# Designing a nanobody against a bacterial DUF309 protein

The target is a bacterial protein containing DUF309, a domain of unknown function. The site of interest combines a loop with nearby helices.

Target sequence: MNEQKHAEFLEEFIECLNSKRYYDAHEALEHIWFPRRFEDSDEIRLLKGFINASVSFELEMKGREESSKKVWKNYIKYRQLLYKVDSPHLNMYHSIARYIDSVKI

Starting nanobody: QVQLQESGGGLVQAGGSLRLSCAASERGIFTNDAGWYRQAPGKEREFVATIDGDGTTYYADSVKGRFTISRDNAKNTVYLQMNSLKPEDTAVYYCAATHDEGGIERGYWGQGTQVTVSS

Computed backbone of the complex, before any changes:
């Protein structure tokens, strides 16, 4: 996947989050994550964290609080990688994390 | 160290079948996501098939209906059954897995096994 397509899916994710379309949000990022999920890469782990955050929000909306809490822990686990990832998309990752954190407060 | 080892590759005529196996050196390695990728000379590595932790399978369009991924956690092994093989399936096939280690999900790859399909 080239960097332009990567950025397009990140923008789609952000748009879906802003619209509270959390199922669609996770689908957008899975286009990046799914083919690359076996890489031993902090960027891919961070993307998994963002996917899990959007899934957590969807589960909450459906009243599945126990499952929501479980996947939220995966977001918490991986969001620390913001400070380790070297990526041309880093600014977008920080914006995404700031948004996700604001929803839970 | 986790090591993944593919086996079962070889030379086969078009229309034939092969079964690839991938054994892990440590228990529990295949309890999360596992998969098969392939790389032909001069091409990028491409997705073939995956099986996730709950057993859900996914396939590339080029192999749907011909290839089947499966897992046997008791044997710590993942399989790829390849039927109706075509010359276009010629590649080095790589096994891959993810595993949670110390709270971090790590990715692992095998060394690859050659599959050659002759016309």

Residues are numbered sequentially along each chain, not by an antibody scheme. Every structure and binding effect here is computed, and nothing has been measured.

At the start, several nanobody side chains gather around Phe38 in the target's loop, with others touching its Phe34 and Arg37. The nanobody's third binding loop, CDR3, also reaches the target's helical residues Arg45, Lys48, Lys77 and Tyr78. Each mutant is compared with the template, the best design so far.

## T98L

Thr98 in CDR3 rests against the target's Phe38. What does leucine do in its place?

The mutant ranks better and becomes the template. Leu98 touches the target's Trp33 and Arg37 as well as Phe38, so its longer nonpolar side chain probably covers this surface more fully. Elsewhere, CDR3 gains contacts with target Lys77 and Tyr78, while the nanobody's Tyr37 and Thr50 lose hydrogen bonds.

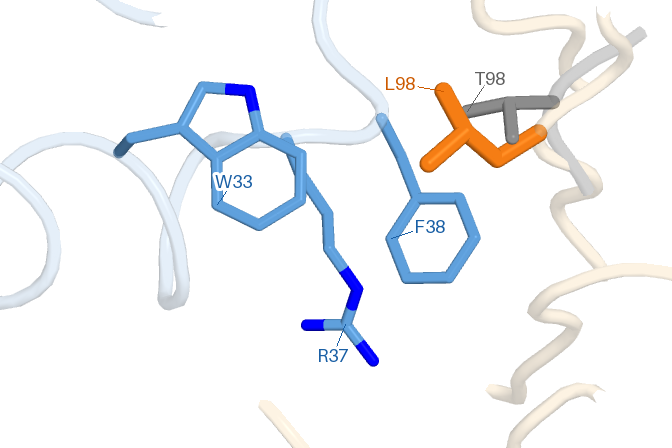
T98L is shown with the old side chain in gray, the new one in orange, and target Trp33, Arg37 and Phe38 in blue. Only one of the repeated predictions is pictured each time, with dashes for its possible hydrogen bonds; only those that persist from model to model count as bonds in the text.

## D33Y

Asp33 in CDR1 forms a salt bridge with target Arg37 and lies against Phe38. How does tyrosine compare?

It is predicted to be strongly deleterious, and the complex can no longer be modelled reliably. Losing the charge pair while adding a bulky ring is a plausible cause.

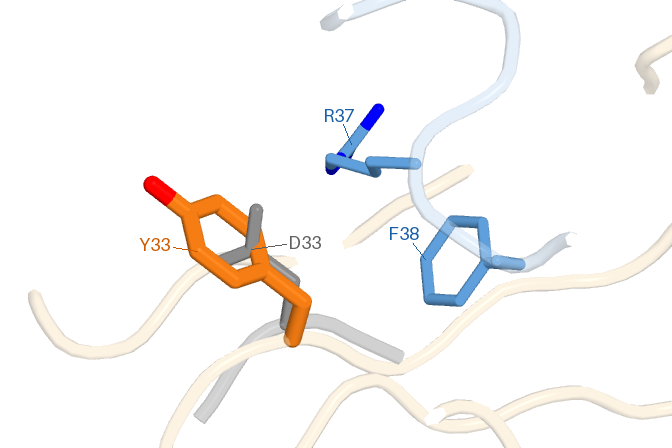
D33Y is laid onto the template's pose beside target Arg37 and Phe38.

## G35M

Gly35 in CDR1 only grazes the target's Phe38. What happens when it becomes methionine?

The mutant ranks far worse, with no trustworthy placement on the target. Glycine may leave room that the target's ring or neighbouring nanobody residues need.

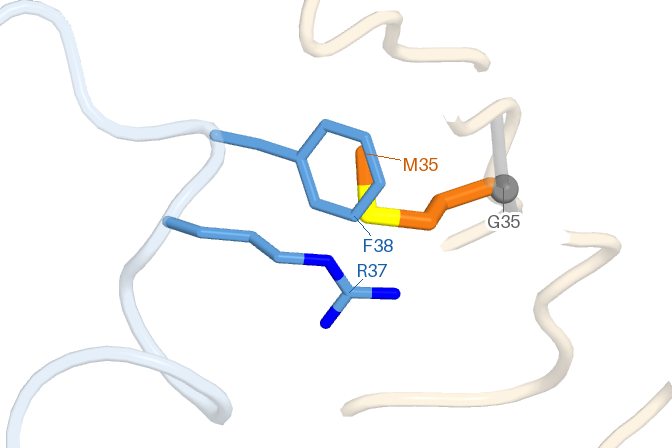
G35M is superimposed on the template's pose near target Arg37 and Phe38.

## I29V

Ile29 in CDR1 makes no lasting contact with the target. Does trimming it to valine matter?

The mutation is expected to help, and it joins T98L in the template. Val29 has no steady target partner either, so the contacts do not explain the gain.

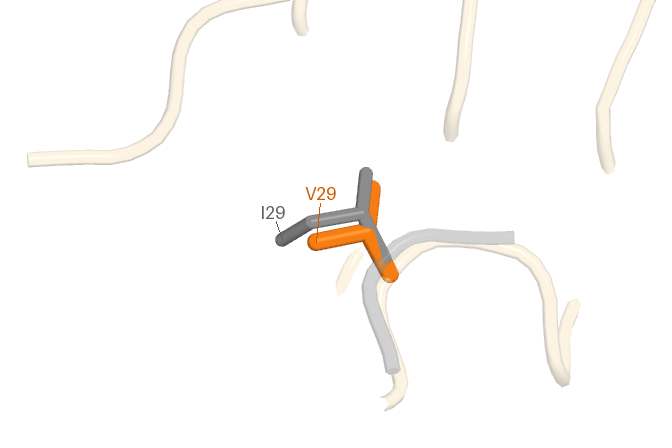
I29V is shown with no target residue close enough to draw.

## R106Y

Arg106 in CDR3 lies against the target's Arg45, bringing positive charges together. How does an uncharged tyrosine fare?

It is expected to reduce affinity greatly, and no dependable bound arrangement emerges. Arginines can stack despite their like charges, and that packing may matter more here than the repulsion.

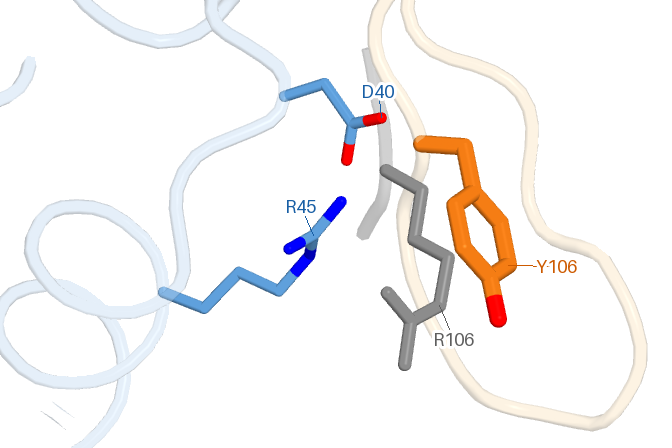
R106Y appears with target Asp40 and Arg45.

## I104L

Ile104 in CDR3 sits against target Lys77 and Tyr78. What follows from swapping it for its isomer, leucine?

The mutant is far inferior by the score. Leu104 touches the same residues, leaving the drop unexplained by contacts alone. Isoleucine branches nearer the backbone, which might suit the local shape.

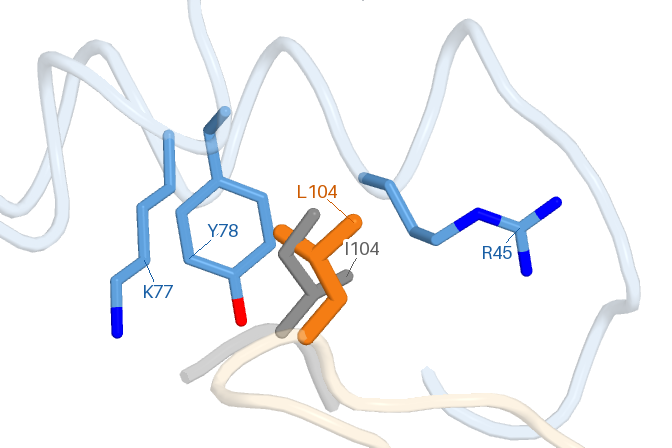
I104L is shown among target Arg45, Lys77 and Tyr78.

## E105W

In the template, Glu105 of CDR3 makes a backbone hydrogen bond to target Tyr78. What does tryptophan change?

The mutation is predicted to be about neutral and is not kept. Trp105 preserves the bond and adds packing against the target's Trp33 and Lys48, so extra contact need not mean a better design.

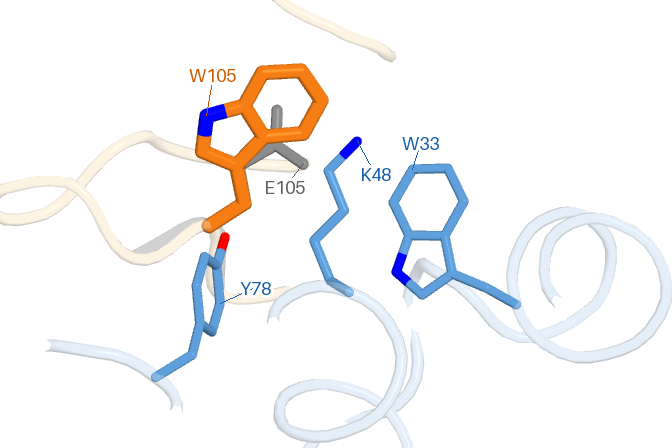
E105W appears beside target Trp33, Lys48 and Tyr78.

## D33E

The nanobody's Asp33 pairs with target Arg37 and touches Phe38. What if glutamate carries the same charge one carbon farther out?

This is expected to hurt. The salt bridge and packing survive, but the nanobody's Trp109 loses its hydrogen bond to the backbone of target Phe38. The longer side chain may nudge the partners out of alignment.

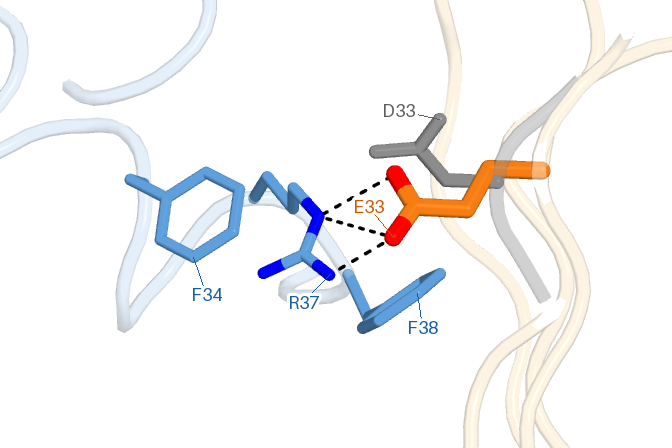
D33E is shown with target Phe34, Arg37 and Phe38.

## I104W

The nanobody's Ile104 meets target Lys77 and Tyr78 with a compact aliphatic side chain. How does tryptophan's broad ring compare?

It ranks far worse, and the binding pose becomes uncertain. As with leucine, being hydrophobic is not enough, which suggests that this spot selects for shape.

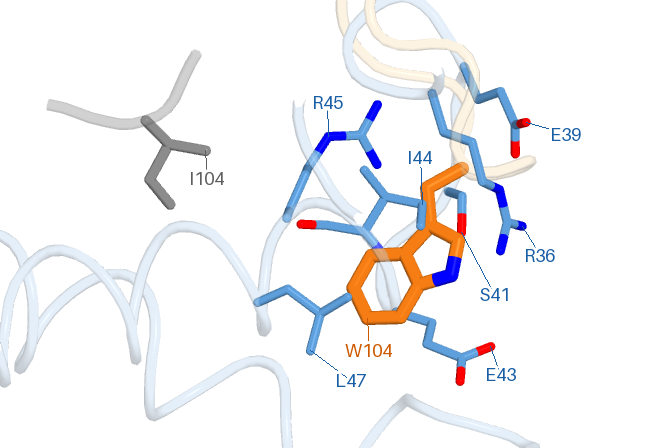
I104W is laid onto the template's pose, with target residues including Glu43, Ile44 and Arg45.

## A96I

Ala96 in CDR3 touches the target's Phe38. What is the effect of the larger isoleucine?

The mutation is predicted to be deleterious. Ile96 still meets the ring, but the nanobody's framework residue Tyr37 no longer does. The added bulk probably disturbs the way its neighbours enclose the target's Phe38.

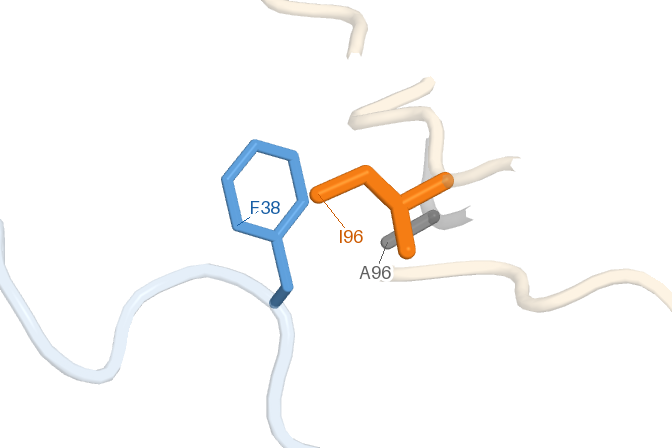
A96I appears next to target Phe38.

## L98V

The nanobody's Leu98 spans target Trp33, Arg37 and Phe38. Where does a valine mutant rank?

It ranks far worse than the template. Val98 reaches only Phe38, as threonine did, and several surrounding contacts revert to the starting pattern. Valine is nonpolar but shaped like threonine, so leucine's advantage seems to lie in its reach.

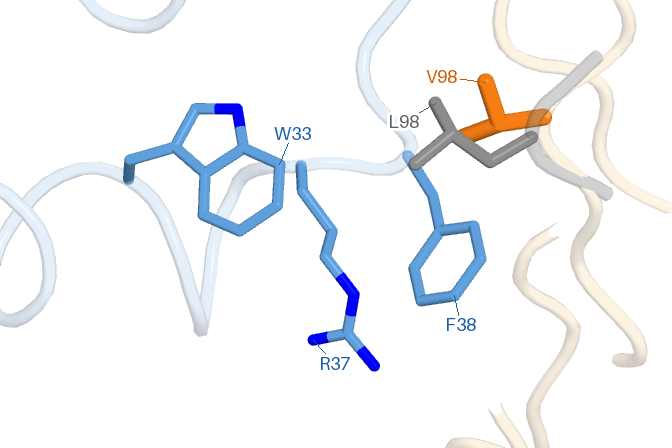
L98V is shown with target Trp33, Arg37 and Phe38.

## G102R

Gly102 in CDR3 hydrogen-bonds through its backbone to target Lys77. What happens with arginine here?

A large loss of affinity is expected. Arg102 has no steady target contact, and the bond to Lys77 passes to the nanobody's Gly103. Meanwhile, its Leu98 loses target Trp33 and its Ile104 loses target Tyr78. Glycine may permit a turn that positions the whole loop.

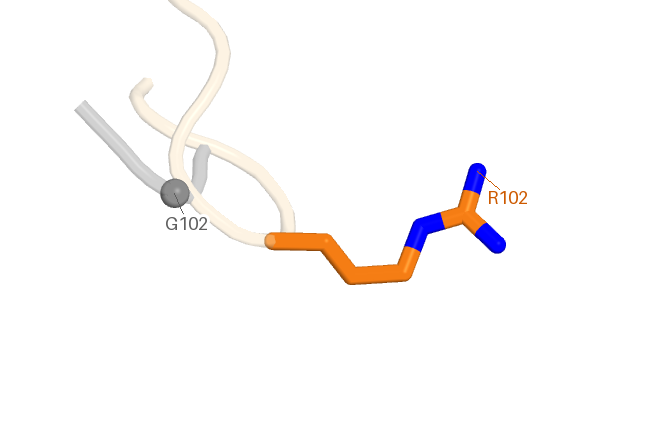
G102R is shown with no target residue near enough to include.

## D52L

Asp52 in CDR2 has no consistent partner on the target. Does leucine make a difference?

It is expected to enhance affinity, and the template now carries I29V, D52L and T98L. Leu52 settles against target Phe34, and the nanobody's Thr50 regains its hydrogen bond to target Arg37. A nonpolar side chain likely suits the aromatic ring better than a carboxylate, which prefers water.

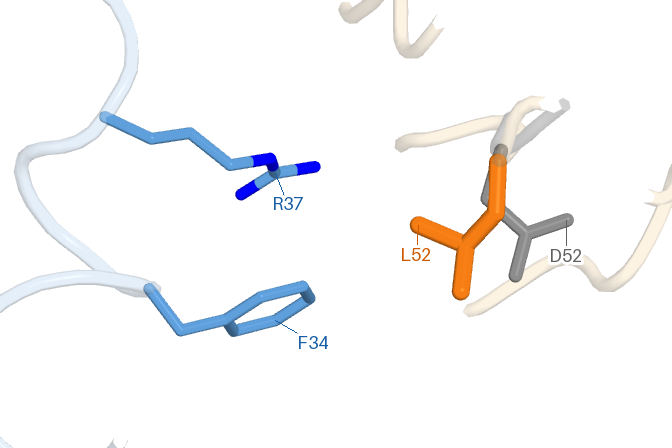
D52L appears beside target Phe34 and Arg37.

## A96L

The nanobody's Ala96 still contacts target Phe38. How does leucine, which branches farther out than isoleucine, fare here?

The mutant is far inferior by the score. Leu96 touches Phe38, but the nanobody's Trp109 loses its packing there, and its Arg106 stops packing against target Arg45. Both larger residues appear to crowd out a neighbour.

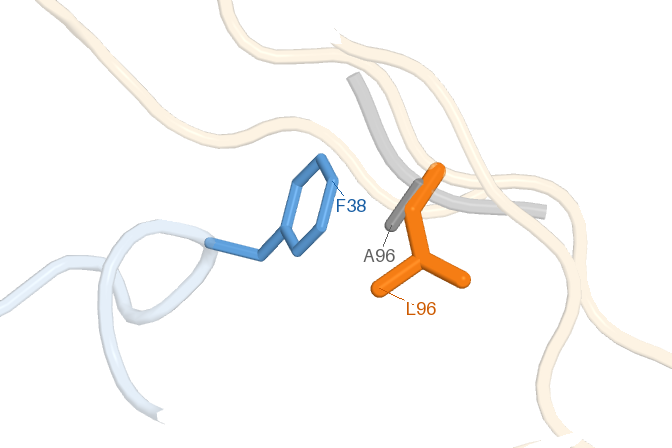
A96L is shown next to target Phe38.

## E105L

The nanobody's Glu105 holds target Tyr78 through a backbone hydrogen bond. What does replacing it with leucine do?

The mutation is predicted to be beneficial and enters the template. The backbone bond remains, and elsewhere the nanobody's Tyr58 gains contact with target Phe34. Leu105 itself adds no contact, so the reason is unclear. A medium-sized nonpolar residue may support the loop better than glutamate or tryptophan.

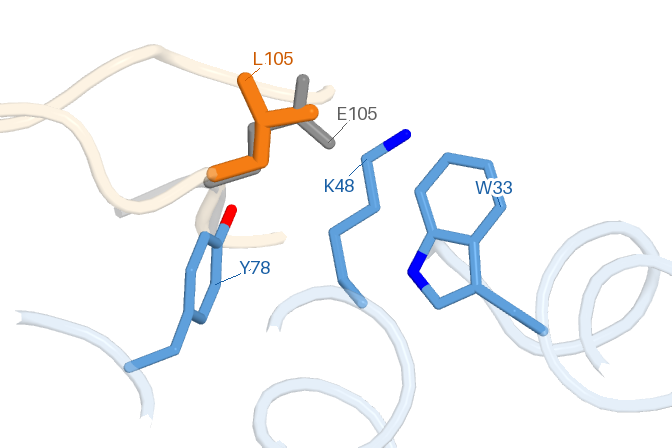
E105L appears with target Trp33, Lys48 and Tyr78.

## D33Y with D52L and E105L

The nanobody's Asp33 retains its salt bridge to target Arg37 and its contact with Phe38. How does tyrosine fare on the updated template?

Once more it ranks far worse, without a reliable model of the complex. The same result in both backgrounds supports the idea that a short acidic residue is needed here.

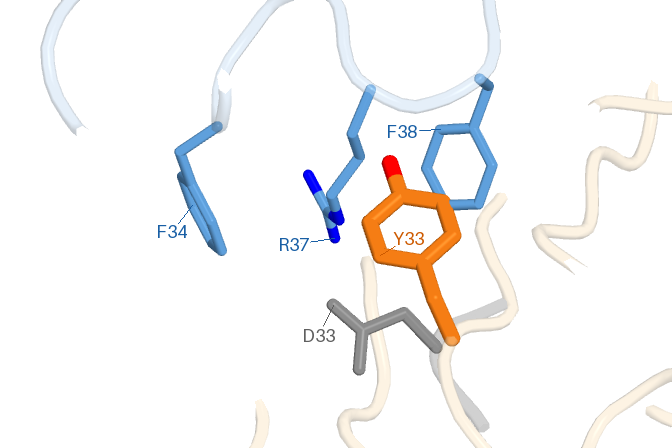
D33Y is overlaid on the template's pose near target Phe34, Arg37 and Phe38.

## I104N

The nanobody's Ile104 leans on target Lys77 and Tyr78, both of which have polar tips. What does a polar asparagine do?

It is expected to hurt badly. Asn104 touches Lys77 and forms a hydrogen bond with it, but loses Tyr78. The new bond, which must compete with water, probably cannot repay the lost nonpolar packing.

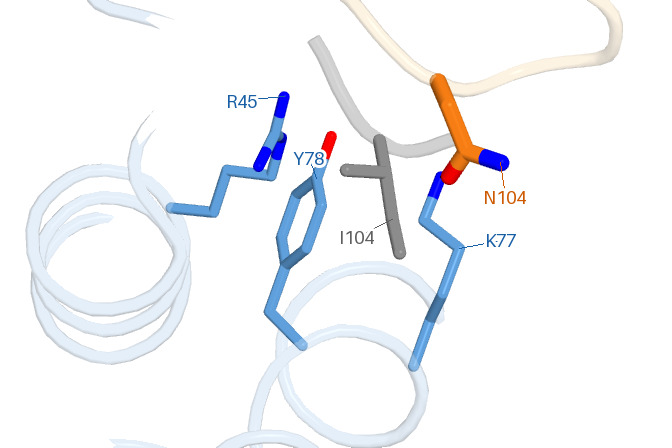
I104N is shown with target Arg45, Lys77 and Tyr78.

## L105G

The nanobody's Leu105 bonds to target Tyr78 through its backbone. What happens when glycine removes the side chain?

The mutant ranks worse, although the bond persists. The contacts offer no explanation, but glycine's flexibility could make the loop more costly to hold in place.

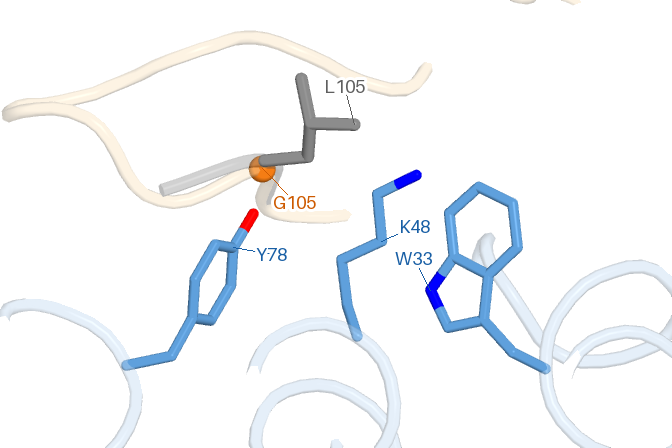
L105G appears near target Trp33, Lys48 and Tyr78.

## A96E

The nanobody's Ala96 presents a methyl group to target Phe38. How does glutamate compare?

It is predicted to be severely deleterious, and the nanobody cannot be placed with confidence. Glutamate probably brings the crowding inferred for isoleucine and leucine, plus the cost of burying a charge.

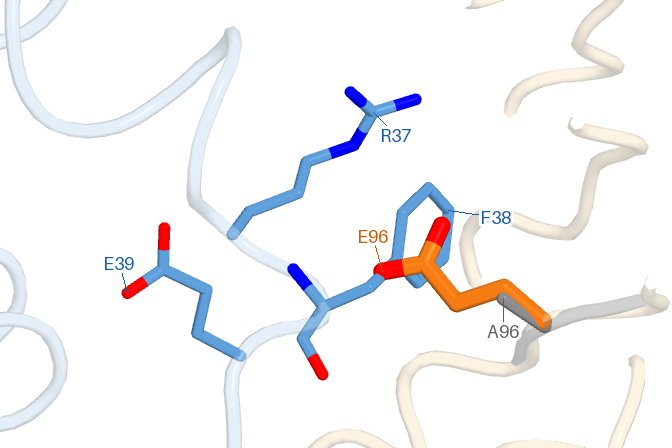
A96E is laid onto the template's pose with target Arg37, Phe38 and Glu39.

## The final design and what the target favors

The best design combines I29V, D52L, T98L and E105L. It ranks far better than the starting nanobody, and its interface is predicted with confidence.

Final sequence: QVQLQESGGGLVQAGGSLRLSCAASERGVFTNDAGWYRQAPGKEREFVATILGDGTTYYADSVKGRFTISRDNAKNTVYLQMNSLKPEDTAVYYCAALHDEGGILRGYWGQGTQVTVSS

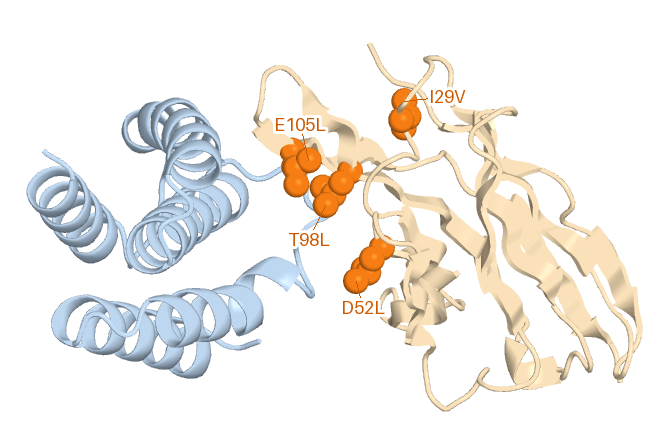
The final complex is shown with the target in pale blue, the nanobody in pale orange and the mutated side chains as orange spheres.

The predictions favor a binder that surrounds the target's Phe38 without crowding it. The nanobody's Tyr37 and Trp109 supply aromatic packing, while its small Gly35 and Ala96 appear to leave room. Leucine is favored at binder position 98, where it reaches target Trp33, Arg37 and Phe38, and at position 52, where it joins Tyr58 against target Phe34. The target's Arg37 is best served by the binder's short, acidic Asp33, alongside a hydrogen bond from Thr50.

Along CDR3, the predictions favor Gly102 for its backbone bond to target Lys77, Ile104 for its fit against target Lys77 and Tyr78, and Arg106 beside target Arg45. They also prefer Leu105 and, in CDR1, Val29, for reasons the contacts leave open. They disfavor added bulk at binder positions 33, 35, 96 and 102, a shorter side chain at 98, glycine at 105, tyrosine at 106, and even a conservative replacement of Ile104.